Engineer: The site on this DUF86 domain-containing protein is mostly helical, with nonpolar and aromatic side chains lying among charged and polar ones. How does a nanobody cover the greasy parts without burying polar groups that have no partner?

The target sequence is: MSREYNLYLRDILEAIGRINRYTRGMNYEEFLANDLVQGGVIRNLMVIGEAVKLIPEPLKCEHADISWRKIAGMRDILIHAYFGIHNEII

The starting nanobody is: QVQLVESGGGSVQAGGSLRLSCAASGTNFGILVAGWFRQAPGKEREGVAALTSNGGSTYYADSVKGRFTVSLDNAKNTVYLQMNSLKPEDTALYYCAALVRERVGPGTYTYNPYWGQGTQVTVSA

Folding the sequences together gives this model.
């Protein structure tokens, strides 16, 4: 198995870890009121979605505990929302 | 766990207006990002408009800028698409989509995408 694909999988796991750290102890109302945390979560969800595109199917089968289909759907939604943000920032 | 239900589709003549609604229902969830996609016969599905729940970012496809407005009522968990100056080219099946943050246990949250079944918009010349 290629070491490059293991690095993408590590990126996914690290992004999940960051999301968990950013949101630790936050209820729904606290999360909705915190623009910085929401931005950090969204950015890491995009990292996850992009990295998943590079993971081959055999490796995804080895990690059936991960919901790959949900990650792909999540990426589709985020790309449309963030395309406008990235353009305006430039 | 979360359901998206679209309404407000229908037939209208060119130059007319329609307002689509998408109600999200469920327990212990919050919308993070929501928006609208469309698919015309024989074409690929495309993103139309989207926004973040905190109001910090809004996206529109070039083909609808200045004519369509997306908005979100957080109190009702409802996403709207106001469509003005409609053209026959806007004829499509319109889908609501949302990325939500859901509670799955004490202090434990997950993020899930949801789509509606779609509502038809038909614009006649």
């Amino acid at each position: 198995m290629s070491r490059e694909y293991n690095l993408y999988l590590r990126d996914i796991l690290e992004a999940i870890g960051r999301i968990n750290r950013y949101t630790r102890g936050m209820n729904y109302e606290e999360f909705l009121a915190n623009d910085l945390v929401q931005g950090g979560v969204i950015r890491n969800l995009m990292v996850i979605g992009e990295a998943v595109k590079l993971i081959p199917e055999p490796l995804k089968c080895e990690h059936a505990d991960i919901s790959w289909r949900k990650i792909a759907g999540m990426r589709d939604i985020l790309i449309h929302a963030y395309f406008g943000i990235h353009n305006e920032i430039i | 766990q979360v359901q998206l239900v679209e309404s407000g589709g229908g037939s209208v003549q060119a130059g007319g207006s329609l307002r689509l609604s998408c109600a999200a229902s469920g327990t212990n969830f919050g919308i993070l990002v929501a928006g609208w996609f469309r698919q015309a016969p024989g074409k690929e599905r495309e993103g139309v408009a989207a926004l973040t729940s905190n109001g910090g970012s809004t996206y529109y496809a070039d083909s609808v800028k200045g004519r369509f407005t997306v908005s979100l009522d957080n109190a009702k968990n409802t996403v709207y698409l106001q469509m003005n100056s409609l053209k026959p080219e806007d004829t499509a099946l319109y889908y609501c989509a949302a990325l939500v943050r859901e509670r799955v246990g004490p202090g434990t949250y997950t993020y899930n995408p949801y789509w509606g079944q779609g509502t038809q918009v038909t614009v006649s010349a």

Analyst: All structures and binding effects discussed here are computed, not measured. Nanobody numbering is sequential along the chain. Each step is compared with the template, meaning the best design so far.

Engineer: What does R101M do in CDR3?

Analyst: It is predicted to be beneficial and enters the template. Arg101 lies against the target's Phe31, while methionine reaches both Phe31 and Tyr28. A flexible, uncharged chain plausibly suits these aromatic rings better.

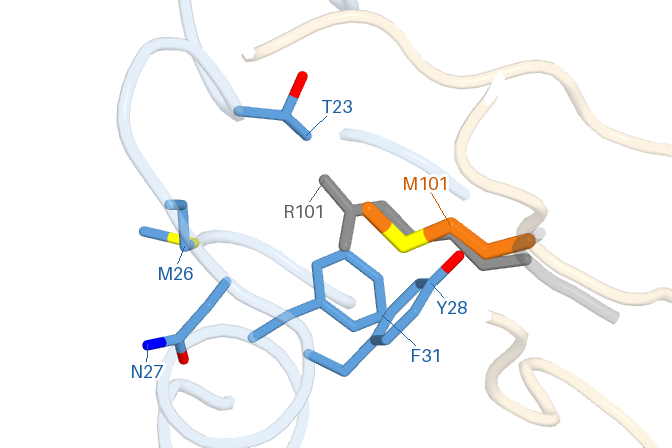
R101M beside target Tyr28 and Phe31, with the old side chain gray, the new one orange and the target blue. In every panel, a dashed line is a polar contact in that particular model; a bond that most other predictions lack is treated as absent in the text.

Engineer: And P113F, in the same loop?

Analyst: It comes out far behind in the prediction. Pro113 rests on the target's Lys70, Gly73 and Met74, and the variant has no reliable binding arrangement. This template may not accommodate the swap, but the contacts don't show why.

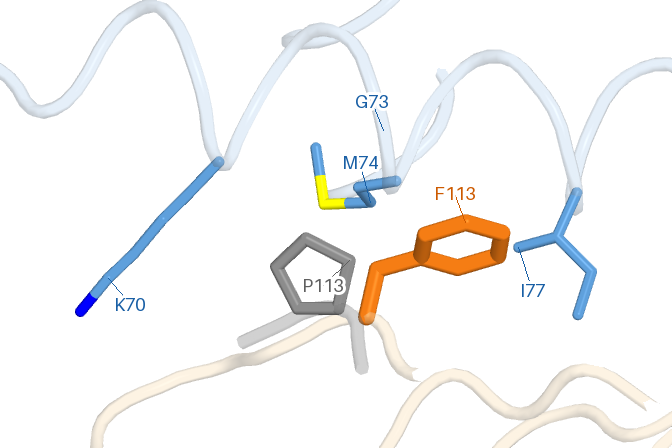
P113F with target Lys70, Gly73, Met74 and Ile77.

Engineer: How about N28M+F29Y+L99R, across CDR1 and CDR3?

Analyst: The set is predicted to be strongly deleterious, leaving the complex uncertain. In the template, Asn28 has no lasting contact, Phe29's backbone hydrogen-bonds to target Tyr28, and Leu99 nestles against target Met74 and Leu78. A charge in that greasy spot could be costly, though the three effects cannot be separated.

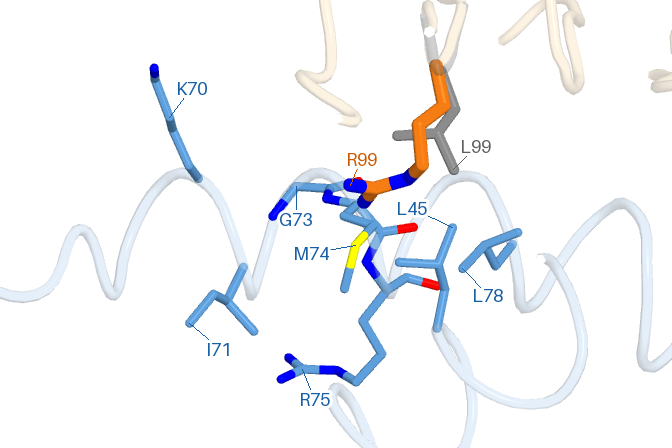
L99R, overlaid on the template's pose, near target Met74 and Leu78.

Engineer: What happens with S57M in CDR2?

Analyst: It is predicted to be neutral, so serine stays. Ser57 grazes the target's Ile85, whereas methionine leans on Tyr82, and the binder's Thr110 gains a hydrogen bond to target Lys70. These new contacts bring no clear advantage.

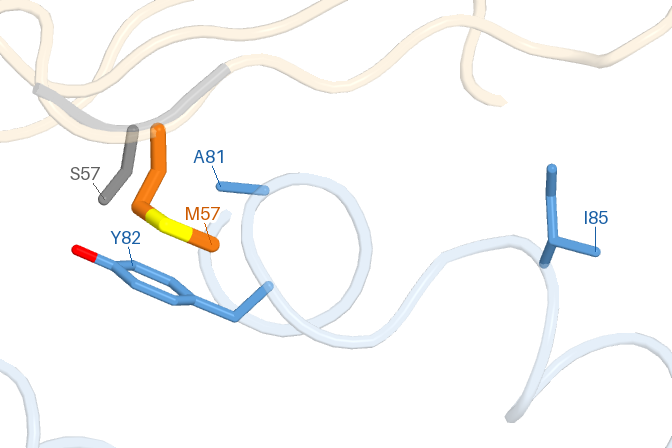
S57M with target Ala81, Tyr82 and Ile85.

Engineer: Back in CDR3, what about P113N?

Analyst: The prediction puts it far behind, with no dependable pose. A polar amide may be a poor substitute for proline's hydrocarbon ring against the target's Gly73 and Met74.

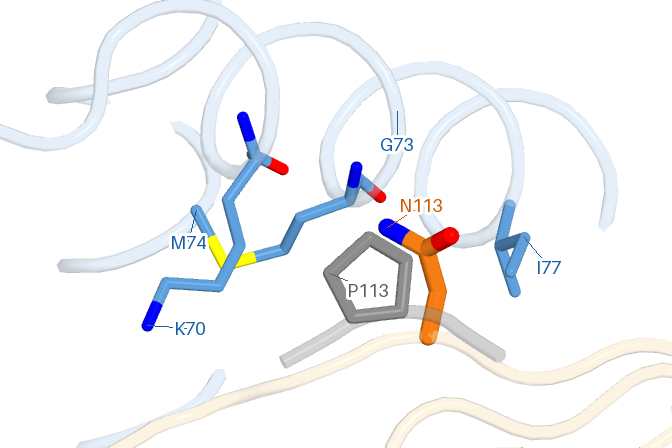
P113N with target Lys70, Gly73, Met74 and Ile77.

Engineer: How does M101K fare?

Analyst: It is predicted to be strongly deleterious. Met101 covers the target's Tyr28 and Phe31, and with lysine the binder cannot be placed confidently. Since arginine also trails methionine, positive charge seems unwelcome here.

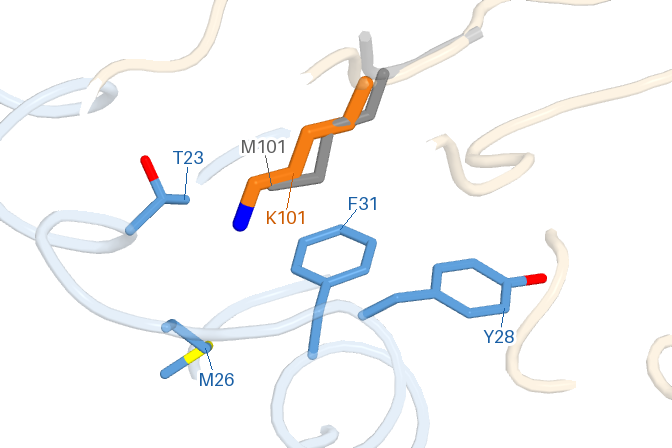
M101K near target Tyr28 and Phe31.

Engineer: And T58P in CDR2?

Analyst: It comes out level in the prediction and is not kept. Neither residue touches the target consistently. The binder's Gly47 gains a backbone hydrogen bond to target His80, without evident benefit.

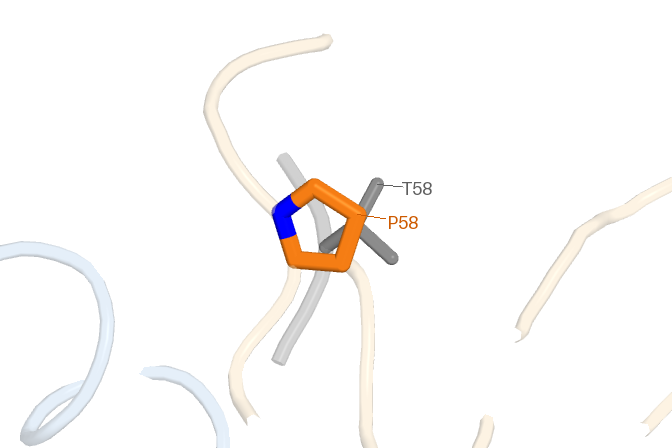
T58P, with no target residue close enough to draw.

Engineer: What about L99F in CDR3?

Analyst: That lands far behind in the prediction, with no trustworthy pose. Leucine fits against the target's Met74 and Leu78. Phenylalanine is also nonpolar, so its broad, rigid shape is the likelier problem.

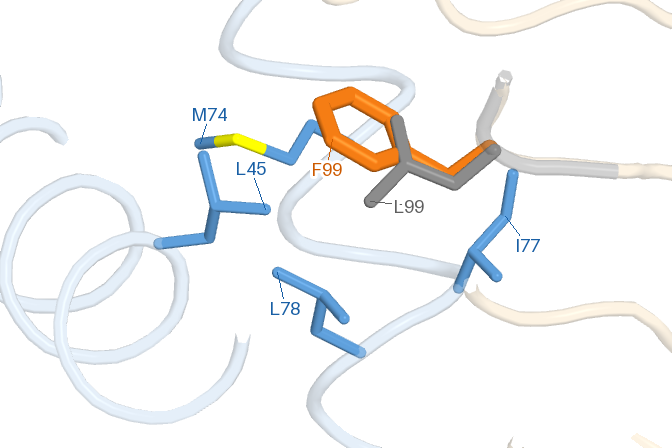
L99F with target Leu45, Met74, Ile77 and Leu78.

Engineer: What does A50V do in CDR2?

Analyst: It is predicted to be beneficial and joins Met101 in the template. Alanine touches the target's Ala81, while valine presses on His80. The binder's Ser57 also gains hydrogen bonds to the backbone of target Ala81 and Ile85. The two extra methyl groups may fill space and help seat the loop.

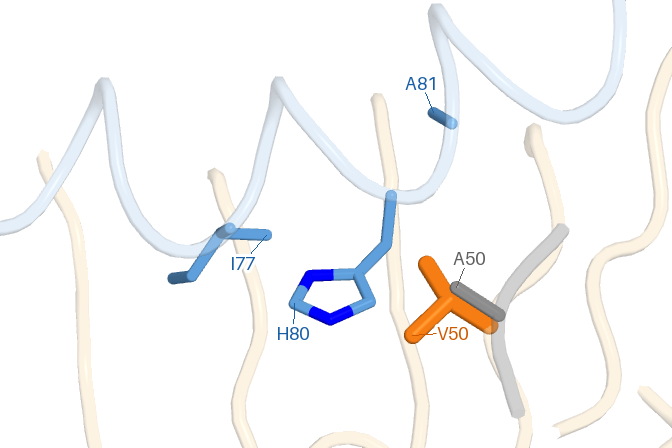
A50V with target Ile77, His80 and Ala81.

Engineer: How does G56N+S57D+P113R compare, in CDR2 and CDR3?

Analyst: It comes out far behind in the prediction and yields no convincing complex. Gly56 only brushes target Glu88, but Ser57 donates those new hydrogen bonds and Pro113 sits by target Lys70. Aspartate is normally unable to donate through its side chain, and arginine could repel the lysine, though neither effect is isolated.

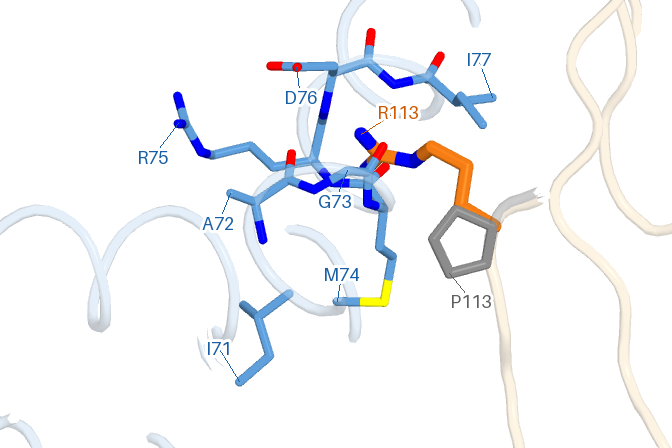
P113R, overlaid on the template's pose, near target Gly73, Met74 and Ile77.

Engineer: And V33L+A98G+Y111R, in CDR1 and CDR3?

Analyst: Together they are predicted to be strongly deleterious, and the pose is unresolved. Val33 meets the target's Ile77 and Ala81, Ala98 skims Ile77, and Tyr111 lies on Ile19, Val41 and Leu45. Arginine in that aliphatic patch is one suspect, but crowding from leucine or extra flexibility from glycine could contribute.

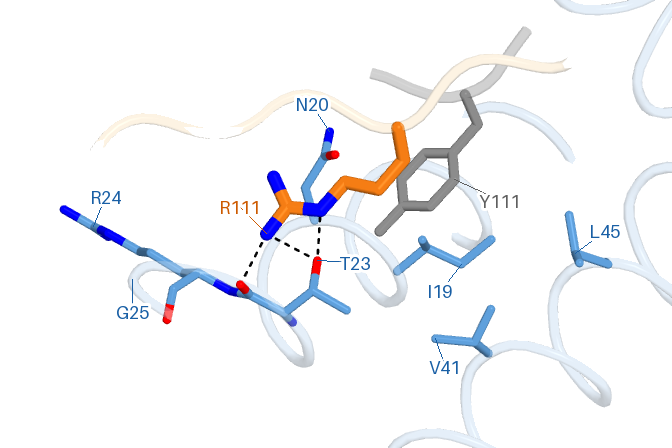
Y111R near target Ile19, Val41 and Leu45.

Engineer: What about L32F+N54W+L99E, one in each CDR?

Analyst: The prediction places this set far behind, without a credible pose. Leu32 contacts the target's Phe31 and Ile42, Asn54 hydrogen-bonds to Asp35 and Gln38, and Leu99 covers Met74 and Leu78. Added bulk, lost hydrogen bonds or a buried carboxylate could each be responsible.

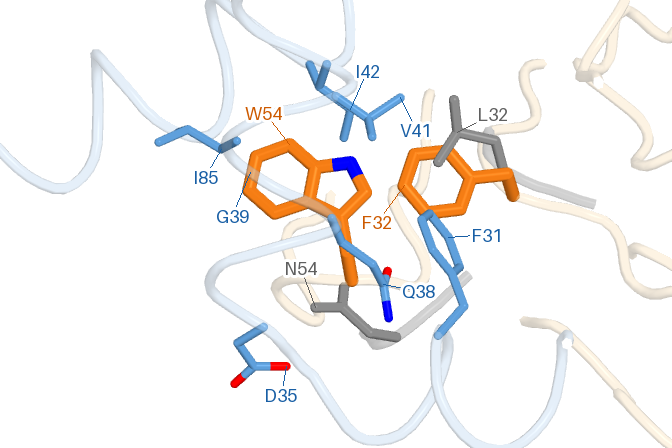
N54W and L32F, overlaid on the template's pose, near target Phe31, Asp35, Gln38 and Ile42.

Engineer: How does T52Q+Y111F+P113F fare, in CDR2 and CDR3?

Analyst: It comes out ahead in the prediction, and all three enter the template. Thr52 touches target Ile42, whereas Gln52 hydrogen-bonds to the backbone of Ala81 and lies against Tyr82. Phe111 keeps tyrosine's contacts with target Ile19, Val41 and Leu45 and adds Thr23 and Phe31, perhaps settling better without the hydroxyl. Phe113 keeps proline's contacts and adds target Ile77.

Elsewhere, the binder's Leu32 trades target Ile42 for Tyr28, Val33 reaches target Tyr82, and framework Phe37 reaches target Asp76. The binder's Asn54 loses its bond to Asp35 and its packing on Gln38.

P113F alone is predicted to be strongly deleterious in the earlier template, so its effect apparently depends on context, whether its two companions or Val50. No single replacement can take the credit.

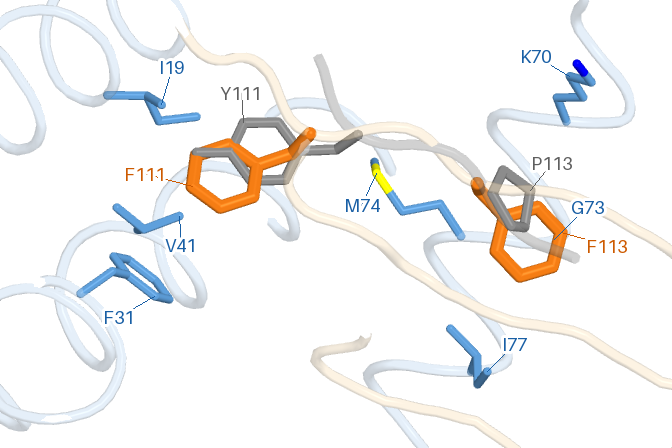
Y111F and P113F with target Ile19, Phe31, Val41, Lys70, Met74 and Ile77.

Engineer: What about G35N+F111I+Y114L, in CDR1 and CDR3?

Analyst: This is predicted to be strongly deleterious, with the binder's placement in doubt. Gly35 and Tyr114 make only glancing contact with target Ile77 and Lys70, respectively, while Phe111 spans a broad nonpolar patch. Isoleucine may be too short to cover it, although the other replacements could disturb the nanobody's own packing.

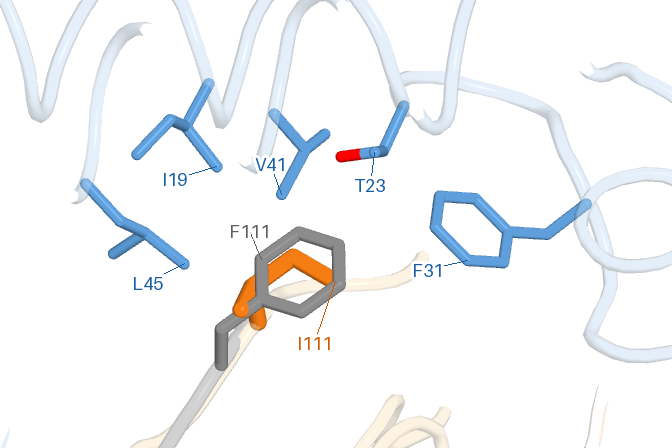
F111I with target Ile19, Thr23, Phe31, Val41 and Leu45.

Engineer: And R103G in CDR3?

Analyst: The predicted effect is neutral, and arginine stays. Neither residue holds a contact with the target, which may explain why such a large side chain seems dispensable.

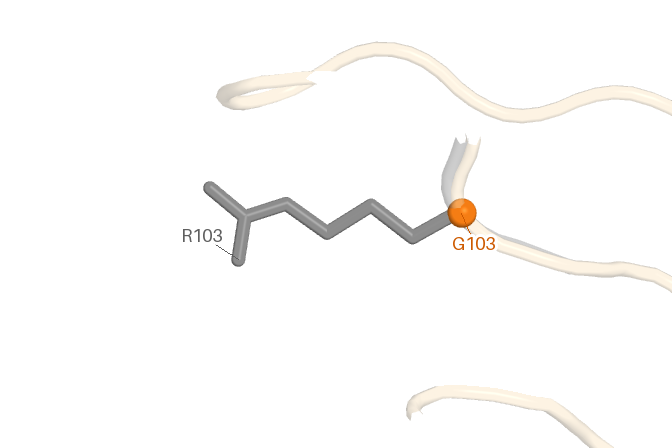
R103G, with no target residue near enough to show.

Engineer: How about G30L+M101Q+F111K, in CDR1 and CDR3?

Analyst: It falls far behind in the prediction, and no reliable pose emerges. Gly30 grazes the target's Tyr28, Met101 lies along Asn27, Tyr28 and Phe31, and Phe111 covers the adjoining nonpolar patch. Making both CDR3 residues polar probably weakens that packing, though the leucine's share is unknown.

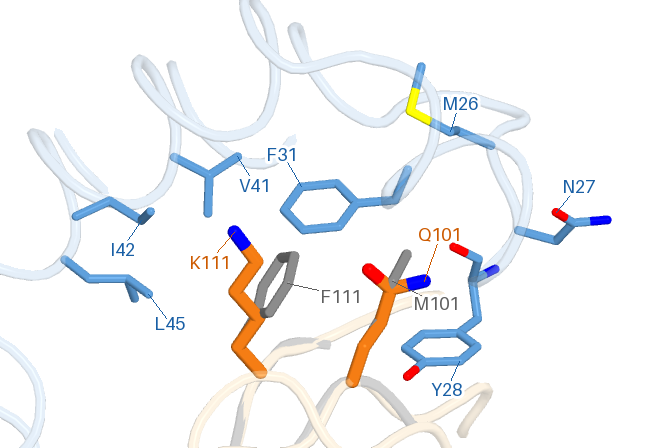
F111K and M101Q, overlaid on the template's pose, near target Tyr28, Phe31, Val41 and Leu45.

Engineer: What does V104I do in CDR3?

Analyst: It is predicted to be neutral, leaving the template unchanged. Neither side chain engages the target steadily, so the extra carbon appears to have nothing to work on.

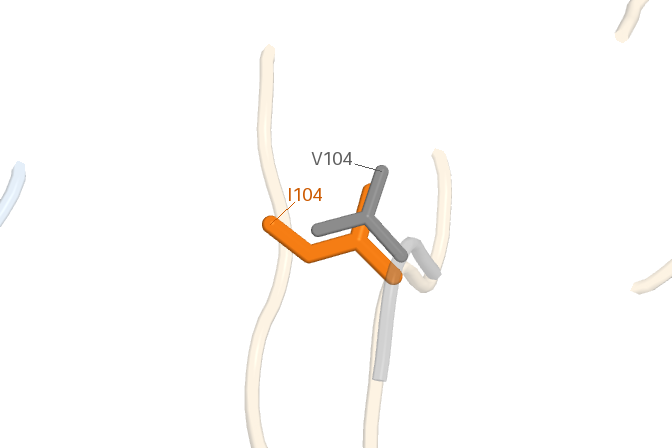
V104I, with no target residue within drawing range.

Engineer: Which design is best overall?

Analyst: The one carrying A50V+T52Q+R101M+Y111F+P113F comes out far ahead of the start in the prediction, with a moderately confident interface.

Its sequence is: QVQLVESGGGSVQAGGSLRLSCAASGTNFGILVAGWFRQAPGKEREGVAVLQSNGGSTYYADSVKGRFTVSLDNAKNTVYLQMNSLKPEDTALYYCAALVMERVGPGTYTFNFYWGQGTQVTVSA

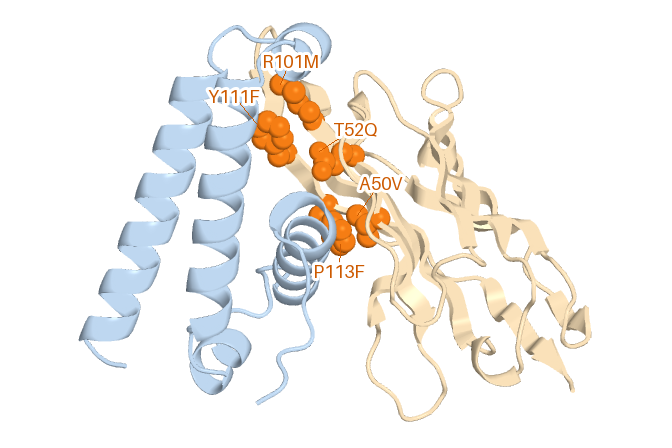
The final complex, with the target pale blue, the binder pale orange and side chains that differ from the start as orange spheres.

Engineer: So what does this target want from a binder?

Analyst: The predictions favor a nonpolar CDR3 face: Leu99 on target Met74 and Leu78, Met101 on target Tyr28 and Phe31, and an aromatic ring at 111 over target Ile19, Val41 and Leu45. Phe113 suits the surface around target Gly73 and Ile77, but only within the final combination.

They also favor compact Val33 and Val50 against target Ile77 and Ala81, with framework Phe37 beside target His80. Polar groups fit where they have partners, as Gln52 does with the target's Ala81 backbone and Asn54 with its Gln38.

The things to avoid are lysine or arginine at 101, phenylalanine at 99 and asparagine at 113. Charges at 99, 111 and 113 look unfavorable too, though they appear only in combinations. Framework Arg45 remains close to the like-charged target Arg69, a possible liability that no step tests, while the replacements at 57, 58, 103 and 104 tried singly offer no predicted gain.